Interviewer: What chemical problem does this site pose?

Designer: The target, a Mor transcription activator domain-containing protein from Bacteroidales, presents helices and loops that mix lysines, arginines and glutamates with tyrosines and small side chains. Our antibody Fv has to satisfy charged groups while fitting the uncharged surface between them. Every structure and outcome here is computed, and none is measured in a lab.

Interviewer: The target sequence is: MIGIAKIHIKPDTTNFLILQIMKVYELLTFNKELLKRIHTAGLKAEDYKYVDLYHEYVDRSNTGEKMTYIVAILATKYNISERQVYKVIRKFAGEVYTANAVQ

The starting Fv is: VH: QVQLVQSGAEVKETGESLNISCKVSGNNLTGLIISWVRQMPGNGLEWMGRIIIDQSVSNYRPSFQGHVTISADKSTSTAYLQWRSLKASDTAMYYCARLNFANPDEEYSPLLFDIWGQGTMVTVSS VL: EIVMTQSPLTLPVTPGAPASISCRSSQSLLDDDGDSYVDWYLQKPGQSPQLLIYLTSNRFSGVPDRFSGSGSGTDFTLKISRVEAEDVGVYYCMQNLKGFDFGQGTRLEIK

Structure prediction before any mutation:
Amino acid sequence: MIGIAKIHIKPDTTNFLILQIMKVYELLTFNKELLKRIHTAGLKAEDYKYVDLYHEYVDRSNTGEKMTYIVAILATKYNISERQVYKVIRKFAGEVYTANAVQ
Amino acid sequence: QVQLVQSGAEVKETGESLNISCKVSGNNLTGLIISWVRQMPGNGLEWMGRIIIDQSVSNYRPSFQGHVTISADKSTSTAYLQWRSLKASDTAMYYCARLNFANPDEEYSPLLFDIWGQGTMVTVSS
Amino acid sequence: EIVMTQSPLTLPVTPGAPASISCRSSQSLLDDDGDSYVDWYLQKPGQSPQLLIYLTSNRFSGVPDRFSGSGSGTDFTLKISRVEAEDVGVYYCMQNLKGFDFGQGTRLEIK
């Protein structure tokens, strides 16, 4: 029937783990406009797991490592194929329209 | 040139731990990518996982994840395959092999197994 | 996981005769550039595997020109124009588009 979403917050130095309870519809309501923009841009919510991959790609590119080697490192580290790494890099280098209030 | 020399044959019992090694020797030993490949008796080849020695980054075929550990010692250019608790089904020949780029100067290149170790026979009795 | 299926599993060949080994993949192995990601390996009796062919048709360094590979997408073939005694062993195809999956092997025998 009505689901309750549990949010696990990484503990800070004073509180080890803070558990918050939220209904599923509340979680979706709070993030509705963000989820719509992600979907409209052709992105998936699960793409968040490759943000660090892309940052590492940029950092390694700036040190002059060969692309093939960078791709092999990232593929091994993130446990995905080299082809998938290349696709992620191309996708994340792309631009999307962001409709902020002023733009 | 580059050679891969593996540790000697092992005879073990179920439940024991094991660490076998693959030492890489030769010139220009930067950017080494070493895989482990299993060959069960009378069967074909099965990729288990790989490690980039300089980075100490490894991954695994899902069926081996959690059963084996692949590690390396960068200072000796040695890769390791480790079991915490051997099973009888771990009886096999184990090869290490170097992965090298087919097209190293391109933006993307597939990897190929160009140099192989001599193999390490592991026998696990119950 | 991509299943690589080889045929035949055992191939008896008269010395000097041609040999042909088939390999089929459960998924297309073409990339966006039209390359097919299949390699061929030979394991001679009592030896480690050795690379013969990469990217479907490229001979690895030192491999005799009697070995050739062909195919595209899901169907691949290794051919030996004239089999010699030193060619005895087990031949494996392998895909490397998504991870690494070997075929079950084809044992070439001299008859």

Numbering runs sequentially along each chain. Antibody residues are called heavy or light, and all others belong to the target.

The first step is light p.Gly99Tyr, in CDR-L3, where the glycine has no lasting contact. Is the variant a weaker or stronger partner?

Designer: Stronger, the prediction says, so it becomes the working design. Light Tyr99 hydrogen-bonds to the backbone of Ala75 and Ile80 and rests against Ile80 and Ser81, though heavy Val57 leaves Lys77. The ring probably fills unused space while its hydroxyl reaches exposed backbone.

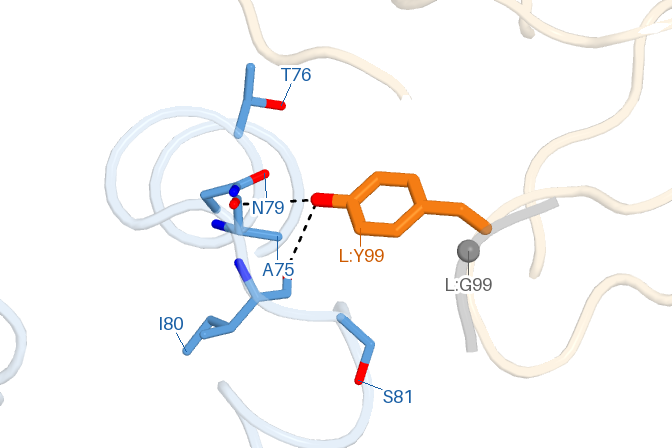
Light p.Gly99Tyr near Ala75, Ile80 and Ser81, with the old side chain gray, the new one orange and target residues blue. Throughout, dashed lines are the polar contacts of just the one model drawn; the text goes by what most predictions agree on, which may be fewer bonds.

Interviewer: Heavy Asp54 in CDR-H2 grazes Tyr69, and heavy Glu107 in CDR-H3 makes a backbone hydrogen bond with Tyr86. Briefly: p.Asp54Glu plus p.Glu107Tyr, and binding?

Designer: The pair severely impairs predicted binding. No reliable pose emerges, and I cannot separate the two changes.

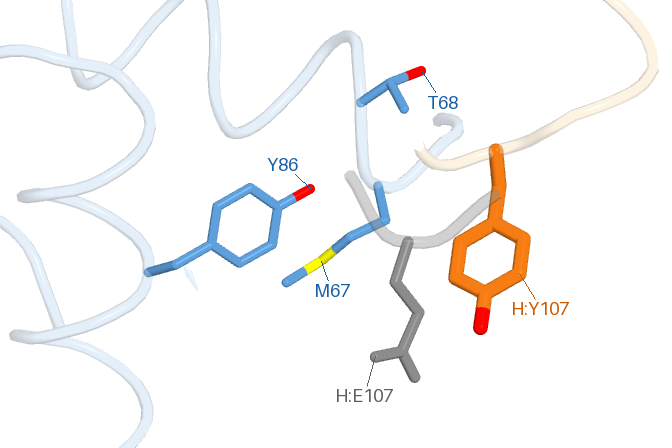
Heavy p.Glu107Tyr overlaid on the earlier pose, near Met67, Thr68 and Tyr86.

Interviewer: In CDR-H2, heavy Gln55 hydrogen-bonds to Arg60 and touches Ile73, while heavy Asn59 hydrogen-bonds to Asn79 and touches Thr76. Suppose someone swaps in p.Gln55Trp and p.Asn59Tyr. An upgrade?

Designer: No, a large predicted downgrade, without a dependable pose. Replacing both amides with bulky rings may cost hydrogen bonds and crowd the surface, but either change could be responsible.

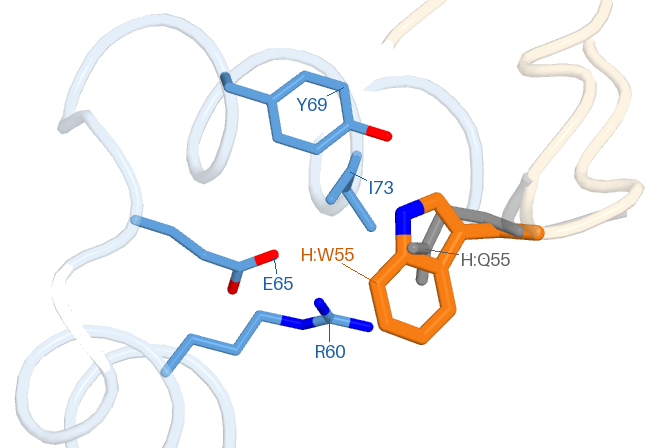
Heavy p.Gln55Trp overlaid on the earlier pose, near Arg60, Tyr69 and Ile73.

Interviewer: Heavy Pro104, in CDR-H3, has a backbone hydrogen bond with Thr68. True or false: p.Pro104Asp outperforms the working design.

Designer: False, it is predicted to underperform. Heavy Asp104 forms a salt bridge with Lys66, but heavy Asp105 loses its own, and the Thr68 bond goes. Heavy Phe101 also leaves Ala72, while heavy Val57 regains Lys77. The new acid seems merely to take over its neighbour's partner.

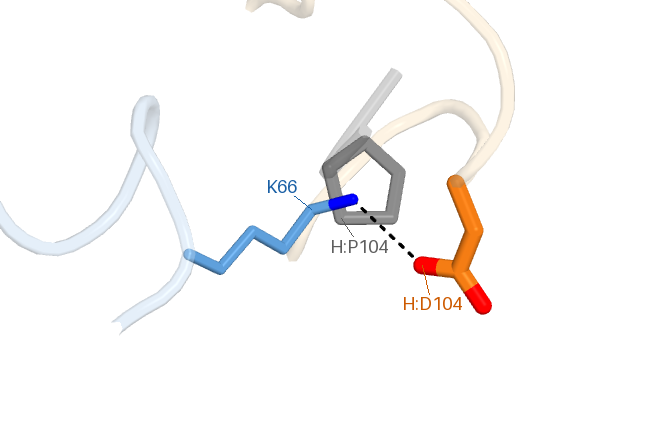
Heavy p.Pro104Asp beside Lys66, with the old binder overlaid on the new pose.

Interviewer: And heavy p.Pro104Trp, replacing that same Thr68-bonded proline: help, hindrance or neither?

Designer: A hindrance, as modelled. The indole lies against Lys66 and Tyr69, but the Thr68 bond again disappears, and heavy Tyr108 leaves Arg83. Added surface apparently cannot make up for a disturbed loop backbone.

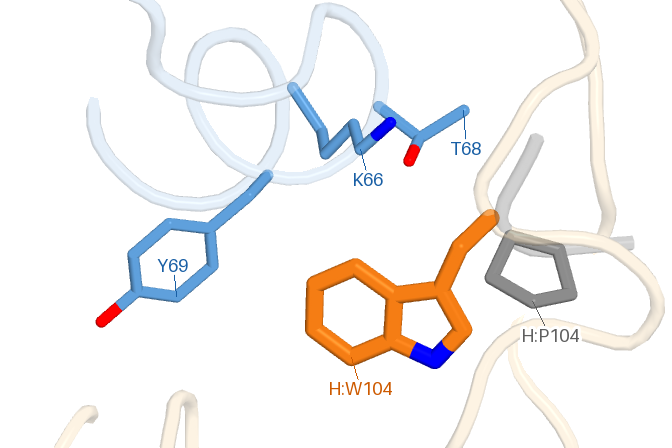
Heavy p.Pro104Trp near Lys66, Thr68 and Tyr69.

Interviewer: Heavy Glu106 just brushes Thr68, and heavy Glu107 has its backbone bond with Tyr86. With p.Glu106Tyr and p.Glu107Asp, is binding tighter or looser?

Designer: Far looser, by prediction, with no trustworthy pose. Removing one acid and shortening another might reshape CDR-H3, though this step cannot say which matters.

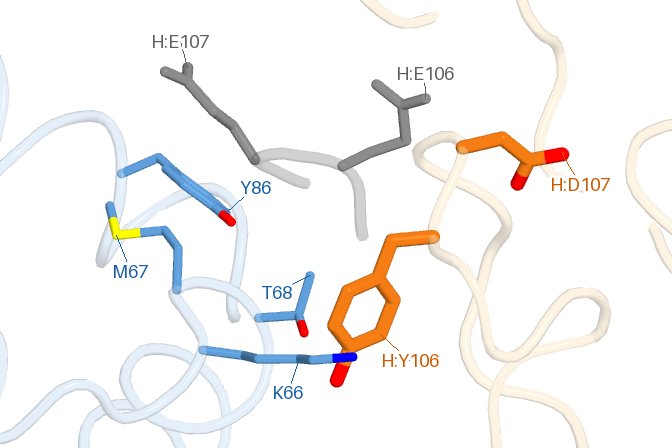
Heavy p.Glu106Tyr and p.Glu107Asp overlaid on the earlier pose, near Lys66, Met67, Thr68 and Tyr86.

Interviewer: Heavy Asn103, also in CDR-H3, hardly reaches Thr68. Does p.Asn103Lys make a weaker or stronger partner?

Designer: Much weaker, it appears from the prediction, which finds no convincing pose. So faint a contact doesn't explain that.

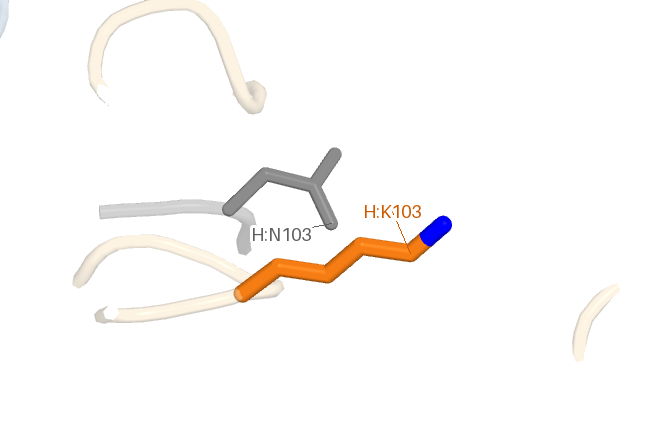
Heavy p.Asn103Lys overlaid on the earlier pose, with no target residue close enough to draw.

Interviewer: Then heavy p.Asn103Tyr, at the same spot on the fringe of Thr68. Its effect on binding?

Designer: It sharply impairs modelled binding, and the pose is again uncertain. Since a charged chain and a neutral ring fare alike, I suspect the small asparagine helps shape the loop.

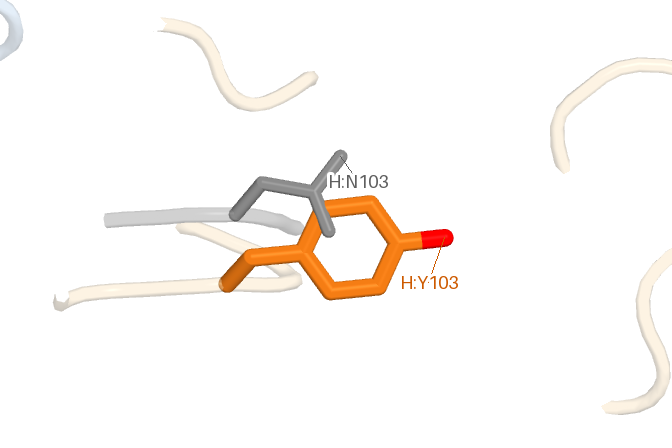
Heavy p.Asn103Tyr overlaid on the earlier pose, with no target residue close enough to draw.

Interviewer: Back to heavy Asn59, which touches Thr76 and bonds with Asn79. Would p.Asn59Leu alone be an upgrade?

Designer: No, a steep computed downgrade, with no settled pose. Leucine is roughly similar in size but its side chain cannot hydrogen-bond, which suggests the link to Asn79 matters.

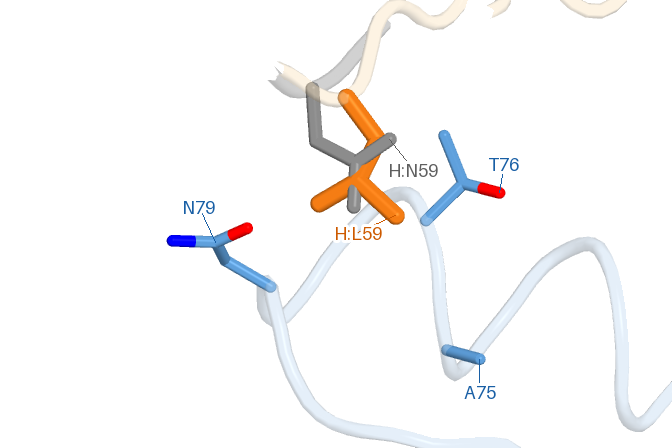
Heavy p.Asn59Leu overlaid on the earlier pose, near Ala75, Thr76 and Asn79.

Interviewer: True or false: heavy p.Asn59Arg, facing that same Thr76 and Asn79, beats the working design.

Designer: False, it is expected to fall far short, and no pose is credible. Arginine can donate hydrogen bonds, but it is long and charged. Taken with leucine and the paired tyrosine, this points to a need for a compact, neutral, polar group.

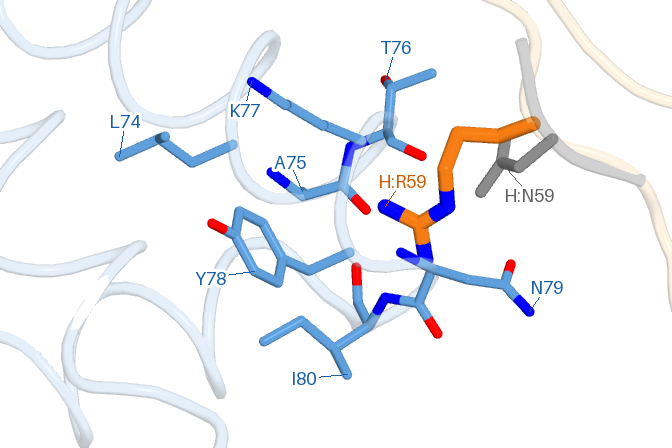
Heavy p.Asn59Arg overlaid on the earlier pose, near the stretch from Leu74 to Ile80.

Interviewer: Light Tyr37, in CDR-L1, makes only glancing contact with Arg83. Your verdict on p.Tyr37Asp?

Designer: A major hindrance in the prediction, leaving no reliable pose. An acid near an arginine sounds attractive, but aspartate may be too short, and the ring may support the surrounding loops.

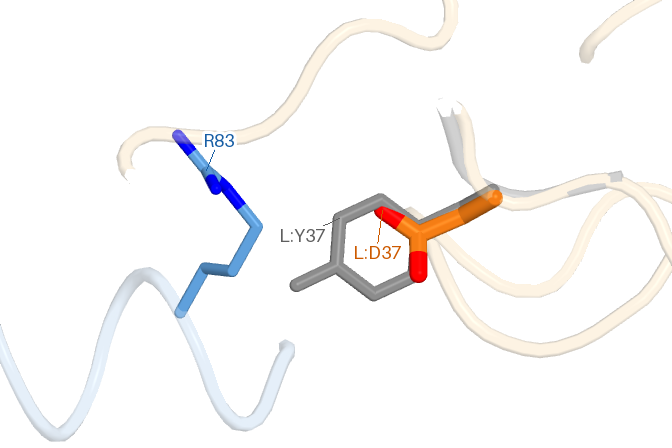
Light p.Tyr37Asp overlaid on the earlier pose, near Arg83.

Interviewer: Light Asp31, in the same loop, lies against Arg83 and forms a salt bridge with it. Does p.Asp31Glu bind more tightly or more loosely?

Designer: More tightly, as computed, and it is carried forward. Light Glu31 keeps Arg83 and also pairs with Lys87, presumably because the extra methylene extends its reach. Light Asp32 and light Asp33 pick up salt bridges to Arg83, and heavy Glu107 meets Met67.

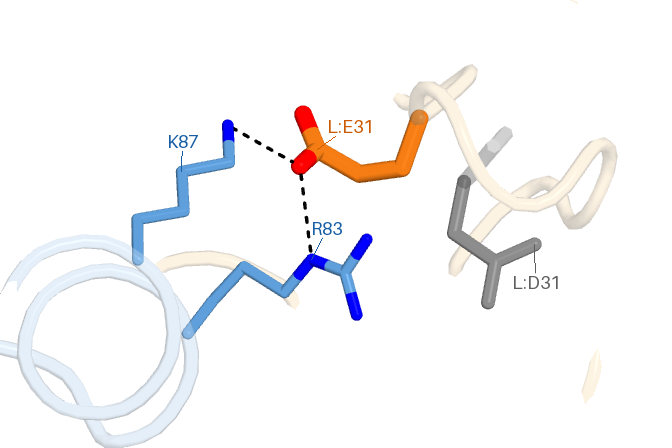
Light p.Asp31Glu with Arg83 and Lys87.

Interviewer: Heavy Gly31, in CDR-H1, skims Tyr69, while heavy Tyr108, in CDR-H3, sits against Glu82, Arg83 and Tyr86. Do p.Gly31Arg and p.Tyr108Gly together make a weaker or stronger partner?

Designer: Stronger, the model indicates, so both join the working design. Heavy Arg31 forms a salt bridge with Glu65 and lies along Lys66 and Tyr69, and heavy Gly108 makes a backbone hydrogen bond with Tyr86. Heavy Glu107 settles against Tyr86 and light Tyr37 against Arg83, while heavy Phe101 leaves Ala72. The arginine may add an anchor and the glycine may make room, but neither can take the credit alone.

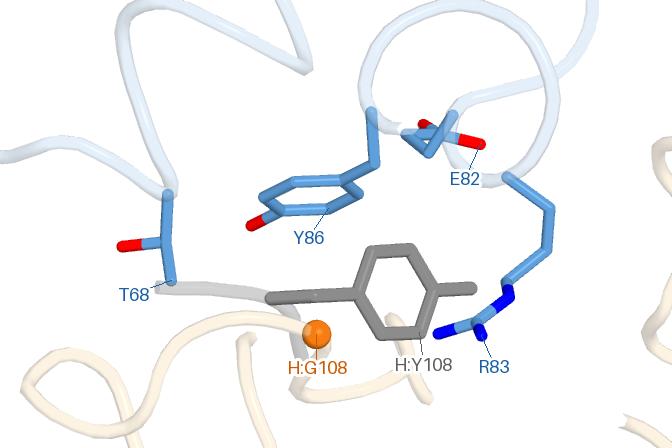
Heavy p.Tyr108Gly near Thr68, Glu82, Arg83 and Tyr86.

Interviewer: Heavy Glu107 now rests on Tyr86. Briefly: p.Glu107Asp by itself, and binding?

Designer: No real predicted effect, so the glutamate stays. Heavy Asp107 touches Met67 and Tyr86, and heavy Phe101 regains Ala72. Either acid seems to fit. That casts suspicion on heavy p.Glu106Tyr in the earlier pair, although the surrounding design has since changed.

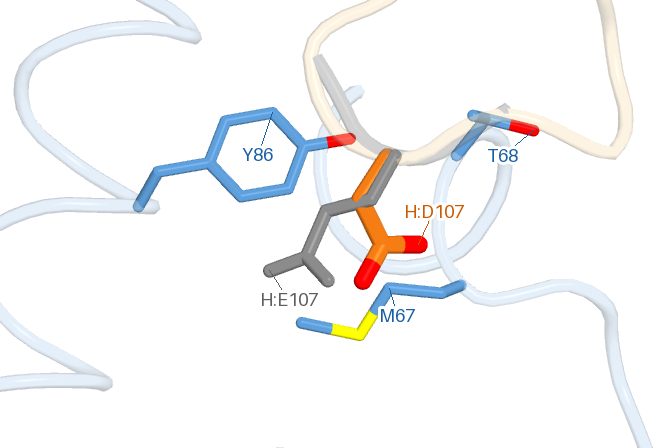
Heavy p.Glu107Asp near Met67, Thr68 and Tyr86.

Interviewer: Heavy Pro104 still has its backbone bond with Thr68. Suppose someone swaps in p.Pro104Glu. An upgrade?

Designer: No, more of a wash in the prediction, and proline remains. Heavy Glu104 keeps the Thr68 bond and touches Lys66. Heavy Asp54 gains a hydrogen bond to Tyr69, while heavy Glu107 slips off Tyr86. Aspartate and tryptophan both lose the Thr68 bond, albeit in an earlier design, so that bond may matter more than proline itself.

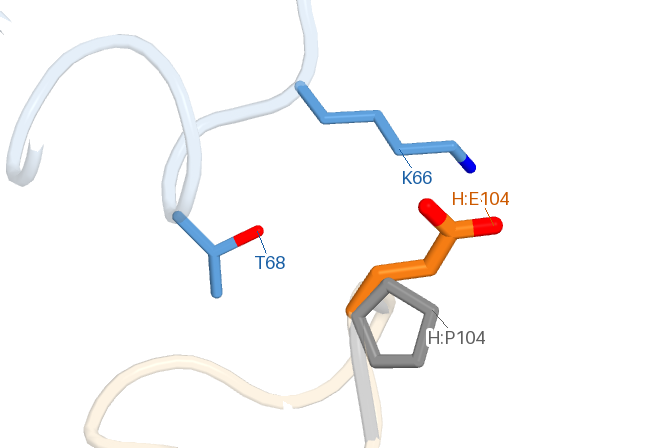
Heavy p.Pro104Glu near Lys66 and Thr68.

Interviewer: Heavy Gly108 bonds with Tyr86 through its backbone, and light Glu31 pairs with Arg83 and Lys87. True or false: heavy p.Gly108Met with light p.Glu31Asp outperforms the working design.

Designer: False, the pair is predicted to underperform. Light Asp31 keeps Arg83 but loses Lys87. Heavy Met108 leans on Tyr86, whose backbone bond passes to heavy Glu107. Heavy Pro104 loses its Thr68 bond and heavy Arg31 leaves Lys66, though heavy Phe101 recovers Ala72. The shorter acid plausibly contributes, given the earlier step at that position, so methionine's share is unclear.

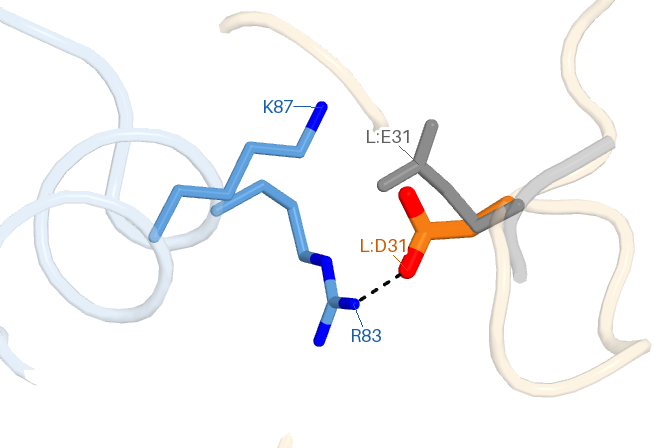
Light p.Glu31Asp with Arg83 and Lys87.

Interviewer: Light Tyr37 now lies against Arg83 and hydrogen-bonds to it. Is p.Tyr37Val a help, a hindrance or neither?

Designer: A severe predicted hindrance, with no dependable pose. Valine has neither ring nor hydroxyl. Aspartate fares as poorly when the Arg83 contact is only faint, so tyrosine may have a structural role too.

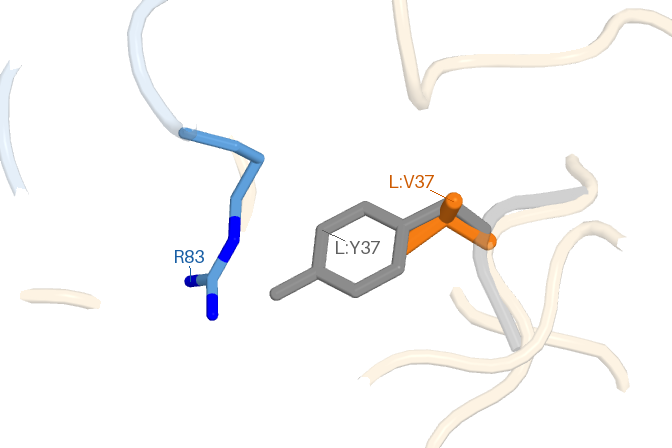
Light p.Tyr37Val overlaid on the earlier pose, near Arg83.

Interviewer: Which design comes out best overall?

Designer: The one carrying light p.Gly99Tyr and p.Asp31Glu with heavy p.Gly31Arg and p.Tyr108Gly. Its predicted binding is far better than the starting design's, though confidence in the interface is only moderate.

Its sequence is: VH: QVQLVQSGAEVKETGESLNISCKVSGNNLTRLIISWVRQMPGNGLEWMGRIIIDQSVSNYRPSFQGHVTISADKSTSTAYLQWRSLKASDTAMYYCARLNFANPDEEGSPLLFDIWGQGTMVTVSS VL: EIVMTQSPLTLPVTPGAPASISCRSSQSLLEDDGDSYVDWYLQKPGQSPQLLIYLTSNRFSGVPDRFSGSGSGTDFTLKISRVEAEDVGVYYCMQNLKYFDFGQGTRLEIK

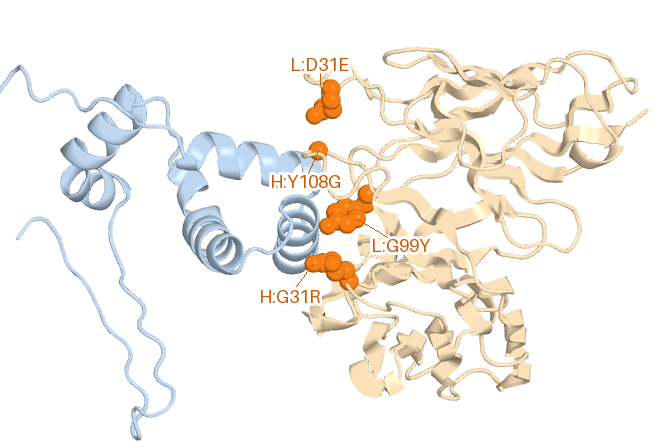
The final complex, with the target pale blue, the binder pale orange and side chains that differ from the start as orange spheres.

Interviewer: So what does this target want from a binder?

Designer: The predictions favor acids around Arg83 at light positions 31 to 33, with a glutamate at 31 long enough to reach Lys87. They favor tyrosines at light 37, against Arg83, and light 99, against the backbone of Ala75 and Ile80. Heavy Arg31 facing Glu65 and heavy Gly108 beside Tyr86 are supported only as a pair.

Heavy 59 appears to need its small amide for Asn79, heavy 104 a residue that preserves the Thr68 backbone bond, and heavy 107 accepts either acid. The modelled interface also rests on heavy Arg50 with Glu82, heavy Asp105 with Lys66, heavy Gln55 with Arg60, and hydrophobic heavy Ile52, Val57 and Phe101 along the helix from Thr68 to Thr76, though none is changed on its own.

The predictions argue against crowding heavy 59 or making it nonpolar, shrinking light 37, or adding an acid that only displaces an existing salt bridge. They also warn against enlarging heavy Asn103, however little of the target it touches.